Researcher: The target is a phage tail fiber assembly protein: MAITCTWSVSDMQHTDATGGVFLVYWSCVAASDGTPSYTATEGGKLRCEPDPSAPGYIAYADLTEADVLGWVYNSLIEGDETAAEAKARVEADRTAKVQGQIDRAATTASGVPWSTDPEIVGPVE

The starting binder is a nanobody: QVQLVESGGGLVQPGRSLRLSCAASGYTVGDYNMAWYRQAPGKQRELVASILTGGMKLYADSVKGRFTISRDNGKNTVYLQMNSLKPEDTAVYYCNVLNDKYWGQGTQVTVSS

Predicted starting complex, target first:
């Protein structure tokens, strides 16, 4: 099974007068391919302070999801990580969670030995 | 050759304020994501505040509402205004370009009764 991490921004709040974003809702979802698909999610709120007078300020209408995810990665830095290392750490954590679900599914069964009904073979939910 | 020099640390009582300065040479601070970090004895260095090239300021939860990062491009200097200081803020404070692995000596901040 391959596991893919997907980052997204589901919503933002901005100051109406300036367009300055002060709140970002984000997530990182690790998901396995196949059926069933196992998932593990990391997410949160990023509270931030815009400075519209700064050189290189990006107007609200010009923001892309990639720009905003860049802020999210920077906010996740621990110790002396780079933003890329912080991103990779979160992806690795979520991927390991999904891999654990796969491994448990491969080694765990459910049911009772006295039932004669065909049972659904596989992991307990 | 890039140099960043931290200053402004000291010994203060809880509830007081300090302002740290980070003077840069070889950089134009406005062209880079700049950050303040701190390291308490026996702990990992942690990101405290950053100011991104687009002016977005980000803060660790432990300092939010108390610390303010700012940049003066004319003086090529980044600041950390630290208000309502707590004993937990005791650490060596470092300024750096975000994602850079080279570290200077930092400036000591000690908050004690």
């Amino acid at each position: 099974m391959a596991i893919t991490c997907t980052w997204s921004v589901s919503d933002m709040q901005h100051t109406d007068a300036t367009g300055g974003v002060f709140l970002v809702y984000w997530s990182c979802v690790a998901a396995s391919d196949g059926t069933p698909s196992y998932t593990a999610t990391e997410g949160g709120k990023l509270r931030c302070e815009p400075d519209p007078s700064a050189p290189g300020y990006i107007a609200y209408a010009d923001l892309t999801e990639a720009d905003v995810l860049g802020w999210v990665y920077n906010s996740l830095i621990e110790g002396d990580e780079t933003a890329a290392e912080a991103k990779a750490r979160v992806e690795a954590d979520r991927t390991a969670k999904v891999q654990g679900q796969i491994d448990r599914a491969a080694t765990t069964a459910s049911g009772v030995p006295w039932s004669t009904d065909p049972e659904i073979v596989g992991p307990v939910e | 050759q890039v140099q960043l020099v931290e200053s402004g640390g000291g010994l203060v009582q809880p509830g007081r304020s300090l302002r740290l300065s980070c003077a840069a040479s070889g950089y134009t601070v406005g062209d880079y994501n700049m950050a303040w970090y701190r390291q308490a004895p026996g702990k990992q260095r942690e990101l405290v505040a950053s100011i991104l090239t687009g002016g977005m300021k980000l803060y660790a939860d432990s300092v939010k509402g108390r610390f303010t990062i700012s940049r003066d491009n004319g003086k090529n200097t980044v600041y950390l205004q630290m208000n309502s200081l707590k004993p937990e803020d005791t650490a060596v404070y470092y300024c750096n370009v975000l994602n850079d692995k080279y570290w200077g000596q930092g400036t000591q901040v000690t908050v004690s009764s």

How does it sit, numbering each chain sequentially?

Modeller: Every structure and effect here is a computed prediction, not a measurement. The binder's CDR2 runs along target Glu49, with its Leu52, Met56 and Leu58 covering a patch around target Leu46, Cys48, Trp71 and Asn74. CDR3 and the framework reach the target's acidic stretch from Asp80 to Glu85.

Researcher: Take M56H, Y59N and L98E. Binder Met56 rests on target Cys48 through Pro50 and Trp71, Tyr59 hydrogen-bonds to target Glu49, and Leu98 meets target Asn74 and Ile77. Which binds more tightly, this design or the parent sequence?

Modeller: The parent sequence, by prediction. The variant has no reliable pose. Making three packing side chains more polar may be costly, but none can be singled out.

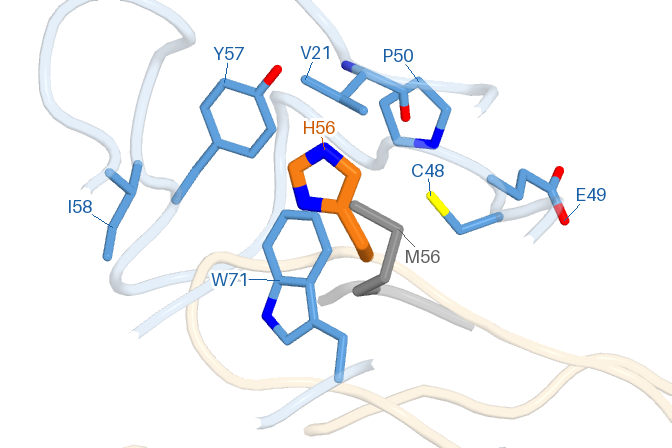
M56H near target Cys48, Pro50 and Trp71, with the old side chain gray, the new one orange and target residues blue. Here and below, any dashes link polar atoms that lie close in one sampled model; the description keeps to bonds found in a majority of the models.

Researcher: Binder Lys57 pairs backbones with target Glu49, binder Asp100 has no steady partner, and Lys101 bonds to target Asp80 and Glu85. After K57N, D100K and K101E, is binding more or less avid?

Modeller: More avid, the prediction suggests, and this becomes the parent sequence. Asn57 keeps the backbone pairing, while Lys100 and Glu101 hold no lasting contact. Binder Gly54 gains a backbone bond to target Ile58, but other contacts disappear, leaving the gain poorly explained.

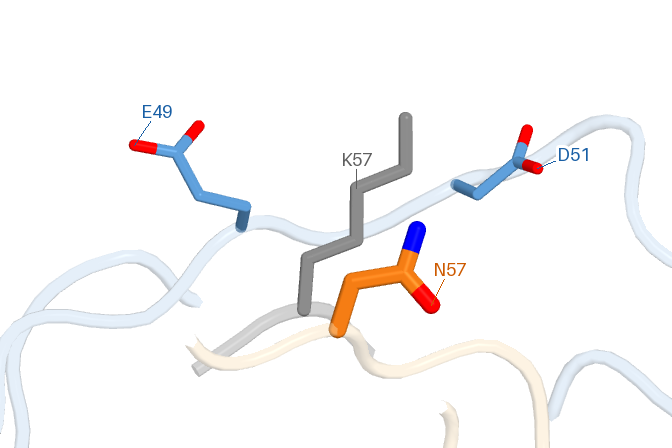
K57N beside target Glu49 and Asp51.

Researcher: Do N33D, M56I and N57K weaken binding? Asn33 grazes target Asn74, Met56 covers target Cys48 through Pro50 and Trp71, and Asn57 has only its backbone bond.

Modeller: No, they strengthen predicted binding, and all carry forward. Ile56 still packs against target Cys48 and Trp71, Lys57 adds a salt bridge to target Glu49, and Asp33 sits free. Lysine plausibly suits this acidic loop, though its effect is not isolated.

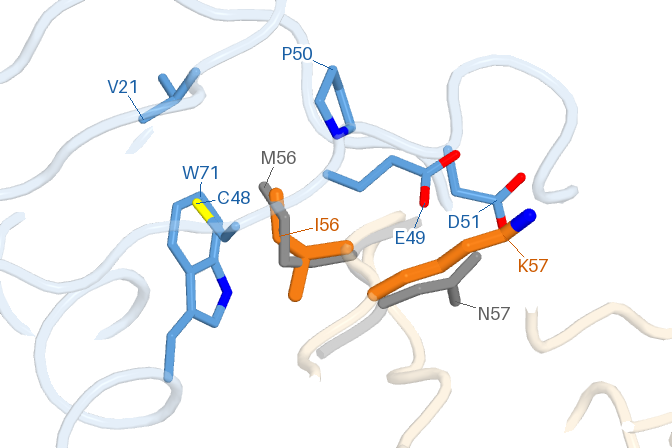
M56I and N57K near target Cys48, Glu49, Asp51 and Trp71.

Researcher: Y59R replaces the tyrosine hydrogen-bonded to target Glu49. Good idea or bad?

Modeller: Neither, really. Modelled binding holds steady, and tyrosine stays. Arg59 forms a salt bridge with the same glutamate, apparently an even trade.

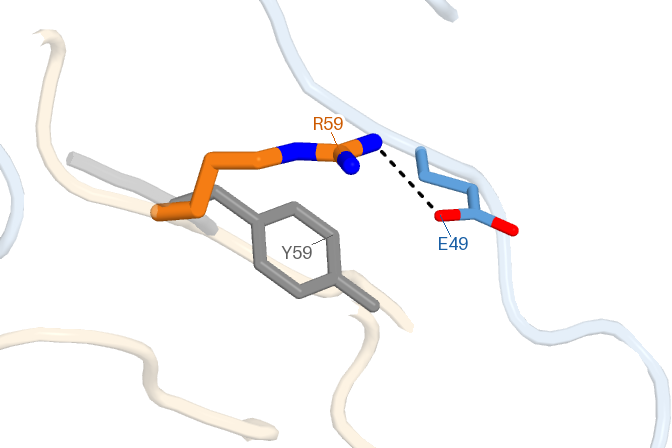
Y59R beside target Glu49.

Researcher: Consider G54F, I56F and N99D. Gly54 bonds to target Ile58's backbone, Ile56 meets target Cys48, Glu49 and Trp71, and Asn99 engages target Thr82 and Ala83. Does the variant or the parent sequence hold tighter?

Modeller: The parent sequence, by a wide predicted margin. No dependable pose emerges. The rings may crowd CDR2, and aspartate may be unwelcome near the target's acids.

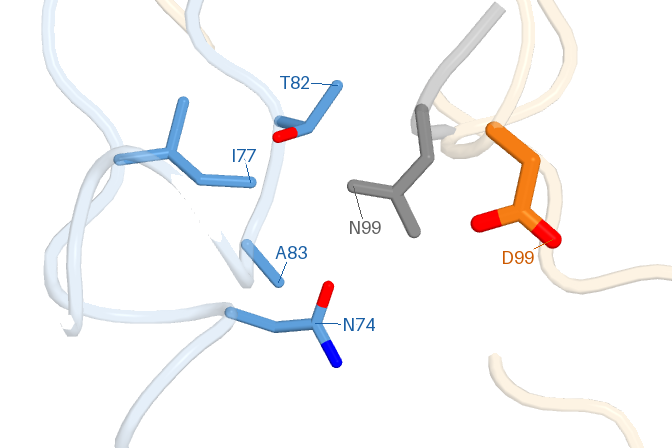
N99D laid onto the parent sequence's pose, near target Thr82 and Ala83.

Researcher: Binder Leu52 leans on target Trp71. After L52I, is binding more or less avid?

Modeller: Far less, as modelled. Ile52 touches target Asn74 instead, and binder Leu58 loses target Leu46. Branching closer to the backbone probably spoils the fit, even at identical size.

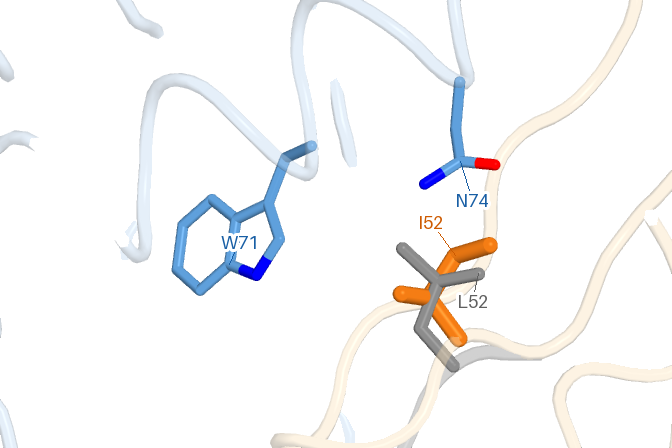
L52I near target Trp71 and Asn74.

Researcher: Binder Glu101 has no regular partner. Does E101K weaken binding?

Modeller: No, it is predicted to strengthen it, and joins the parent sequence. The restored lysine bridges to target Glu85, likely suiting that acidic surface. The earlier design containing K101E may therefore have improved despite that mutation.

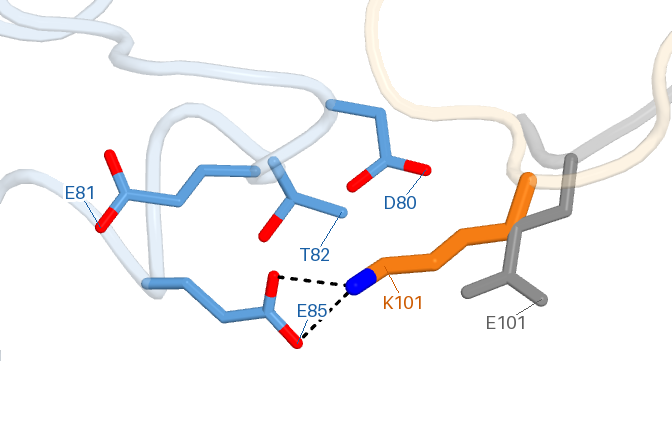
E101K near target Asp80 and Glu85.

Researcher: L58W, Y59N and N99S: good idea or bad? Leu58 nestles among target Leu46, Cys48, Asn74 and Ser75, while Tyr59 and Asn99 hydrogen-bond to target Glu49 and Ala83 respectively.

Modeller: Bad idea; computed binding drops. Trp58 retains only target Leu46 and Ser75, and both hydrogen bonds vanish. New contacts elsewhere in CDR2 seem insufficient to compensate.

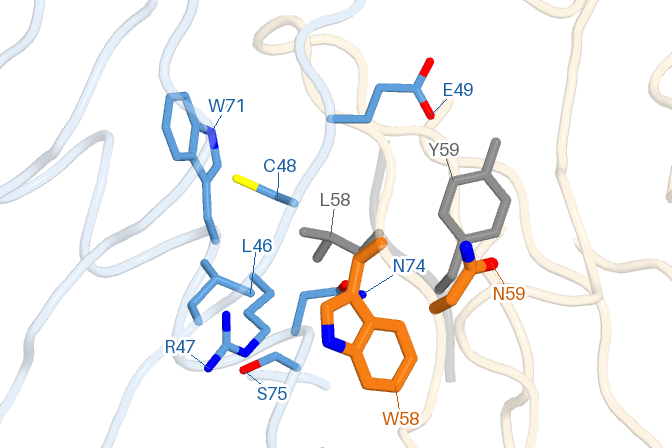
L58W and Y59N near target Leu46, Glu49 and Ser75.

Researcher: Compare I51T, L52I and N99G with the parent sequence, where Ile51 brushes target Asp51, Leu52 meets target Trp71, and Asn99 holds target Thr82 and Ala83. Which binds more tightly?

Modeller: The prediction favors the parent sequence. Thr51 gains a hydrogen bond to target Asp51, but Ile52 again shifts to target Asn74, and Gly99 hardly reaches the surface. The drop is smaller than with L52I alone, so the other mutations may partly offset it.

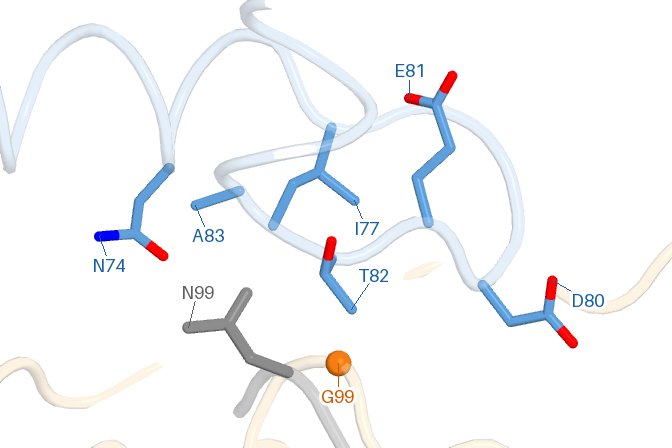
N99G near target Glu81, Thr82 and Ala83.

Researcher: After I56D, K57Y and N99T, is binding stronger or weaker? Ile56 sits against target Cys48 and Trp71, Lys57 along target Glu49 and Asp51, and Asn99 by target Thr82 and Ala83.

Modeller: Much weaker in the prediction, with no trustworthy pose. Putting a carboxylate against a hydrophobic patch while removing a positive charge beside acids could explain it.

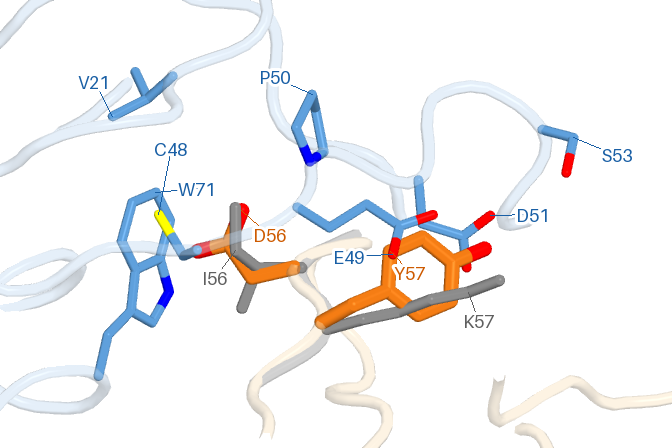
I56D and K57Y laid onto the parent sequence's pose, near target Cys48, Glu49, Asp51 and Trp71.

Researcher: Binder Thr53 only skims target Gly56 and Tyr57. Does T53L weaken binding?

Modeller: No, predicted binding looks unaffected, and threonine stays. Leu53 finds no stable contact, suggesting this side chain contributes little.

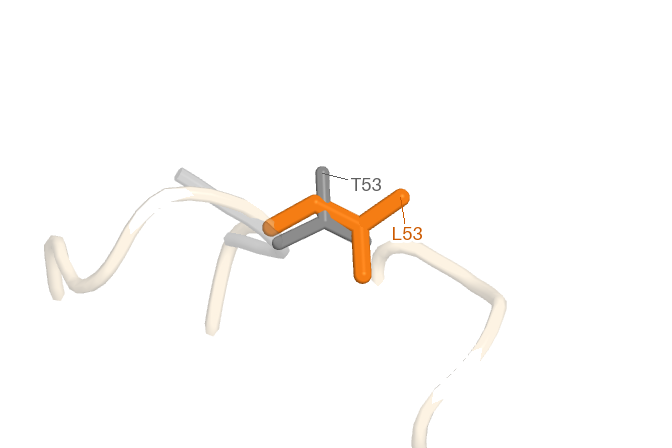
T53L, with no target residue close enough to draw.

Researcher: Binder Asn99 rests on target Thr82 and bonds to target Ala83's backbone. Is N99P a good idea or a bad one?

Modeller: Neither; expected affinity holds, and asparagine stays. Pro99 keeps the packing without the hydrogen bond, so that bond looks dispensable.

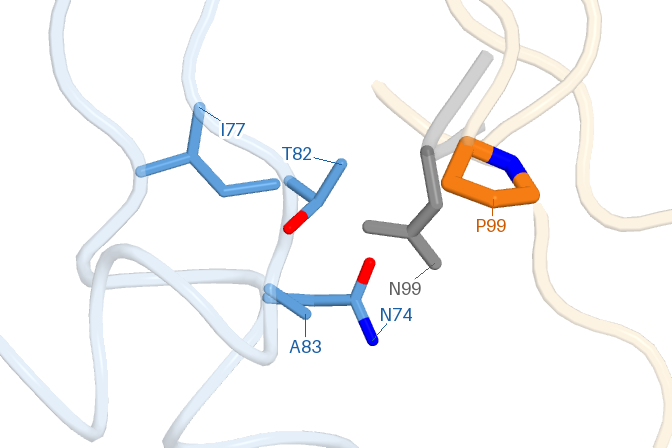
N99P beside target Thr82 and Ala83.

Researcher: Binder Gly55 pairs backbones with target Asp51. Which binds more tightly, G55H or the parent sequence?

Modeller: The parent sequence, by far, as computed. His55 keeps the pairing and adds packing against target Ile58 and Trp71, so the contacts don't explain the loss. Perhaps the turn needs glycine's backbone freedom.

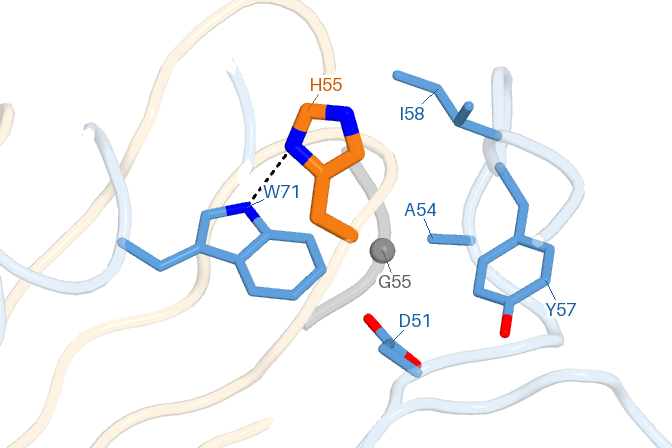
G55H near target Asp51, Ile58 and Trp71.

Researcher: Binder Gly54 shares a backbone hydrogen bond with target Ile58. After G54Y, is binding more or less avid?

Modeller: Much less, the prediction suggests. Tyr54 lies against target Ile58 and Trp71 without that bond, while binder Thr53 pairs with target Gly56. Accommodating the ring may distort the turn.

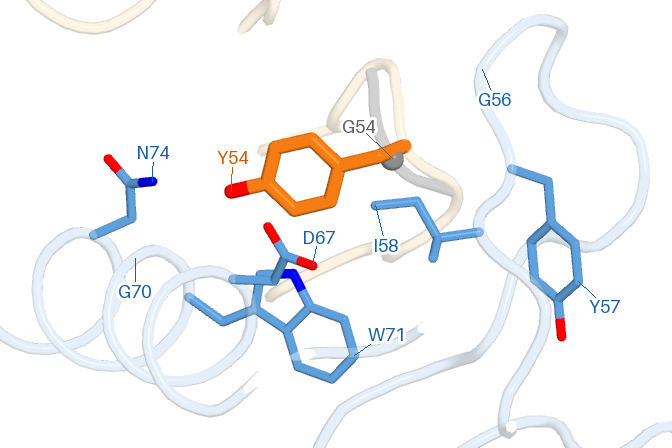
G54Y near target Gly56, Ile58 and Trp71.

Researcher: Do D33S, L58Y and N99V weaken binding? Binder Asp33 is unengaged, Leu58 contacts target Leu46, Cys48, Asn74 and Ser75, and Asn99 meets target Thr82 and Ala83.

Modeller: Yes, predicted binding falls sharply. Neither Ser33 nor Val99 holds a contact. Like tryptophan, Tyr58 loses target Cys48 and Asn74, hinting that rings fit poorly there, though neither appears alone.

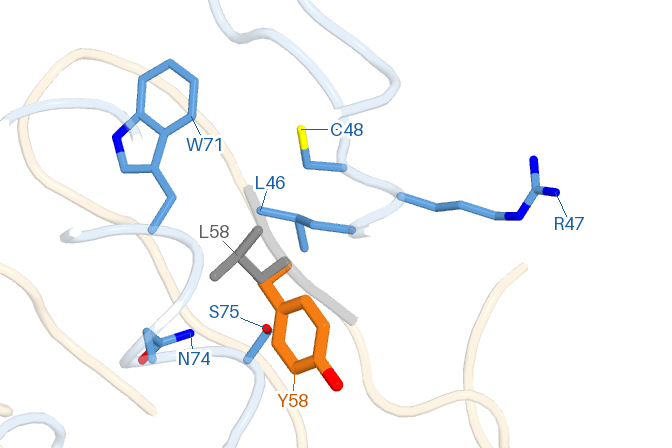
L58Y among target Leu46, Cys48, Asn74 and Ser75.

Researcher: G55P, Y59K and L98F: good or bad for binding? Gly55 bonds to target Asp51, Tyr59 to target Glu49, and Leu98 touches target Asn74.

Modeller: Bad; modelled binding drops steeply, and the pose is uncertain. Proline is a plausible culprit, since it stiffens the backbone and lacks an amide hydrogen, but the other mutations may contribute.

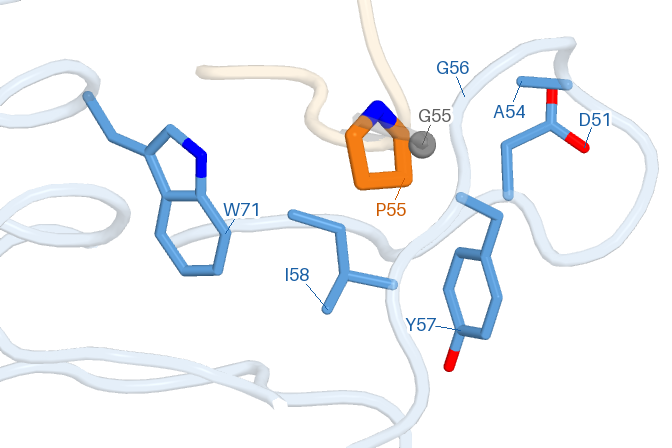
G55P near target Asp51, Ile58 and Trp71.

Researcher: Take G54Y, I56M and K57I. Gly54 and Lys57 pair backbones with target Ile58 and Glu49, and Ile56 meets target Cys48 and Trp71. Is this design or the parent sequence tighter?

Modeller: The parent sequence is predicted to be far tighter. Both backbone bonds survive and Met56 packs broadly, but binder Leu52 loses target Trp71, which Tyr54 now engages. Binder Leu58 and Tyr59 also lose interactions. With G54Y unfavorable alone too, the ring probably disturbs CDR2 whether or not its backbone bond persists.

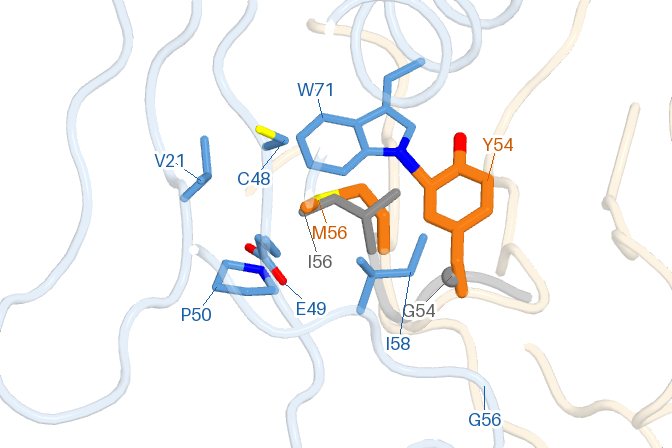
I56M and G54Y near target Cys48, Ile58 and Trp71.

Researcher: Which design is best overall?

Modeller: The one carrying N33D, M56I and D100K, with Lys57 and Lys101 restored, is predicted to bind far better than the start: QVQLVESGGGLVQPGRSLRLSCAASGYTVGDYDMAWYRQAPGKQRELVASILTGGIKLYADSVKGRFTISRDNGKNTVYLQMNSLKPEDTAVYYCNVLNKKYWGQGTQVTVSS

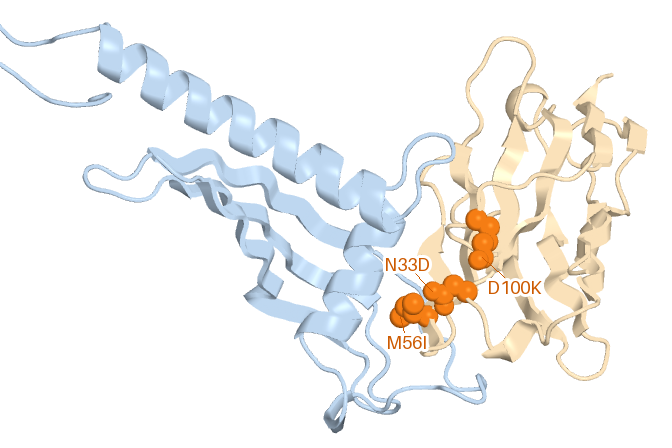
The final complex, with the target pale blue, the binder pale orange and side chains differing from the start as orange spheres.

Researcher: What does this target want from a binder?

Modeller: The predictions favor a CDR2 whose backbone pairs with target Glu49, Asp51 and Ile58, with glycine at binder positions 54 and 55. They favor aliphatic packing: Leu52 on target Trp71, Ile56 against target Cys48 and Trp71, and Leu58 between target Leu46 and the helix bearing Asn74. In CDR3, they favor Lys101 opposite target Glu85.

Binder position 59 accepts tyrosine or arginine facing target Glu49, while 53 tolerates leucine and 99 proline. Single mutations argue against rings at binder 54 or 55, isoleucine at 52 and glutamate at 101. Rings at 56 or 58 and acids at 56 or 98 also look unfavorable, though that evidence comes only from combined mutations.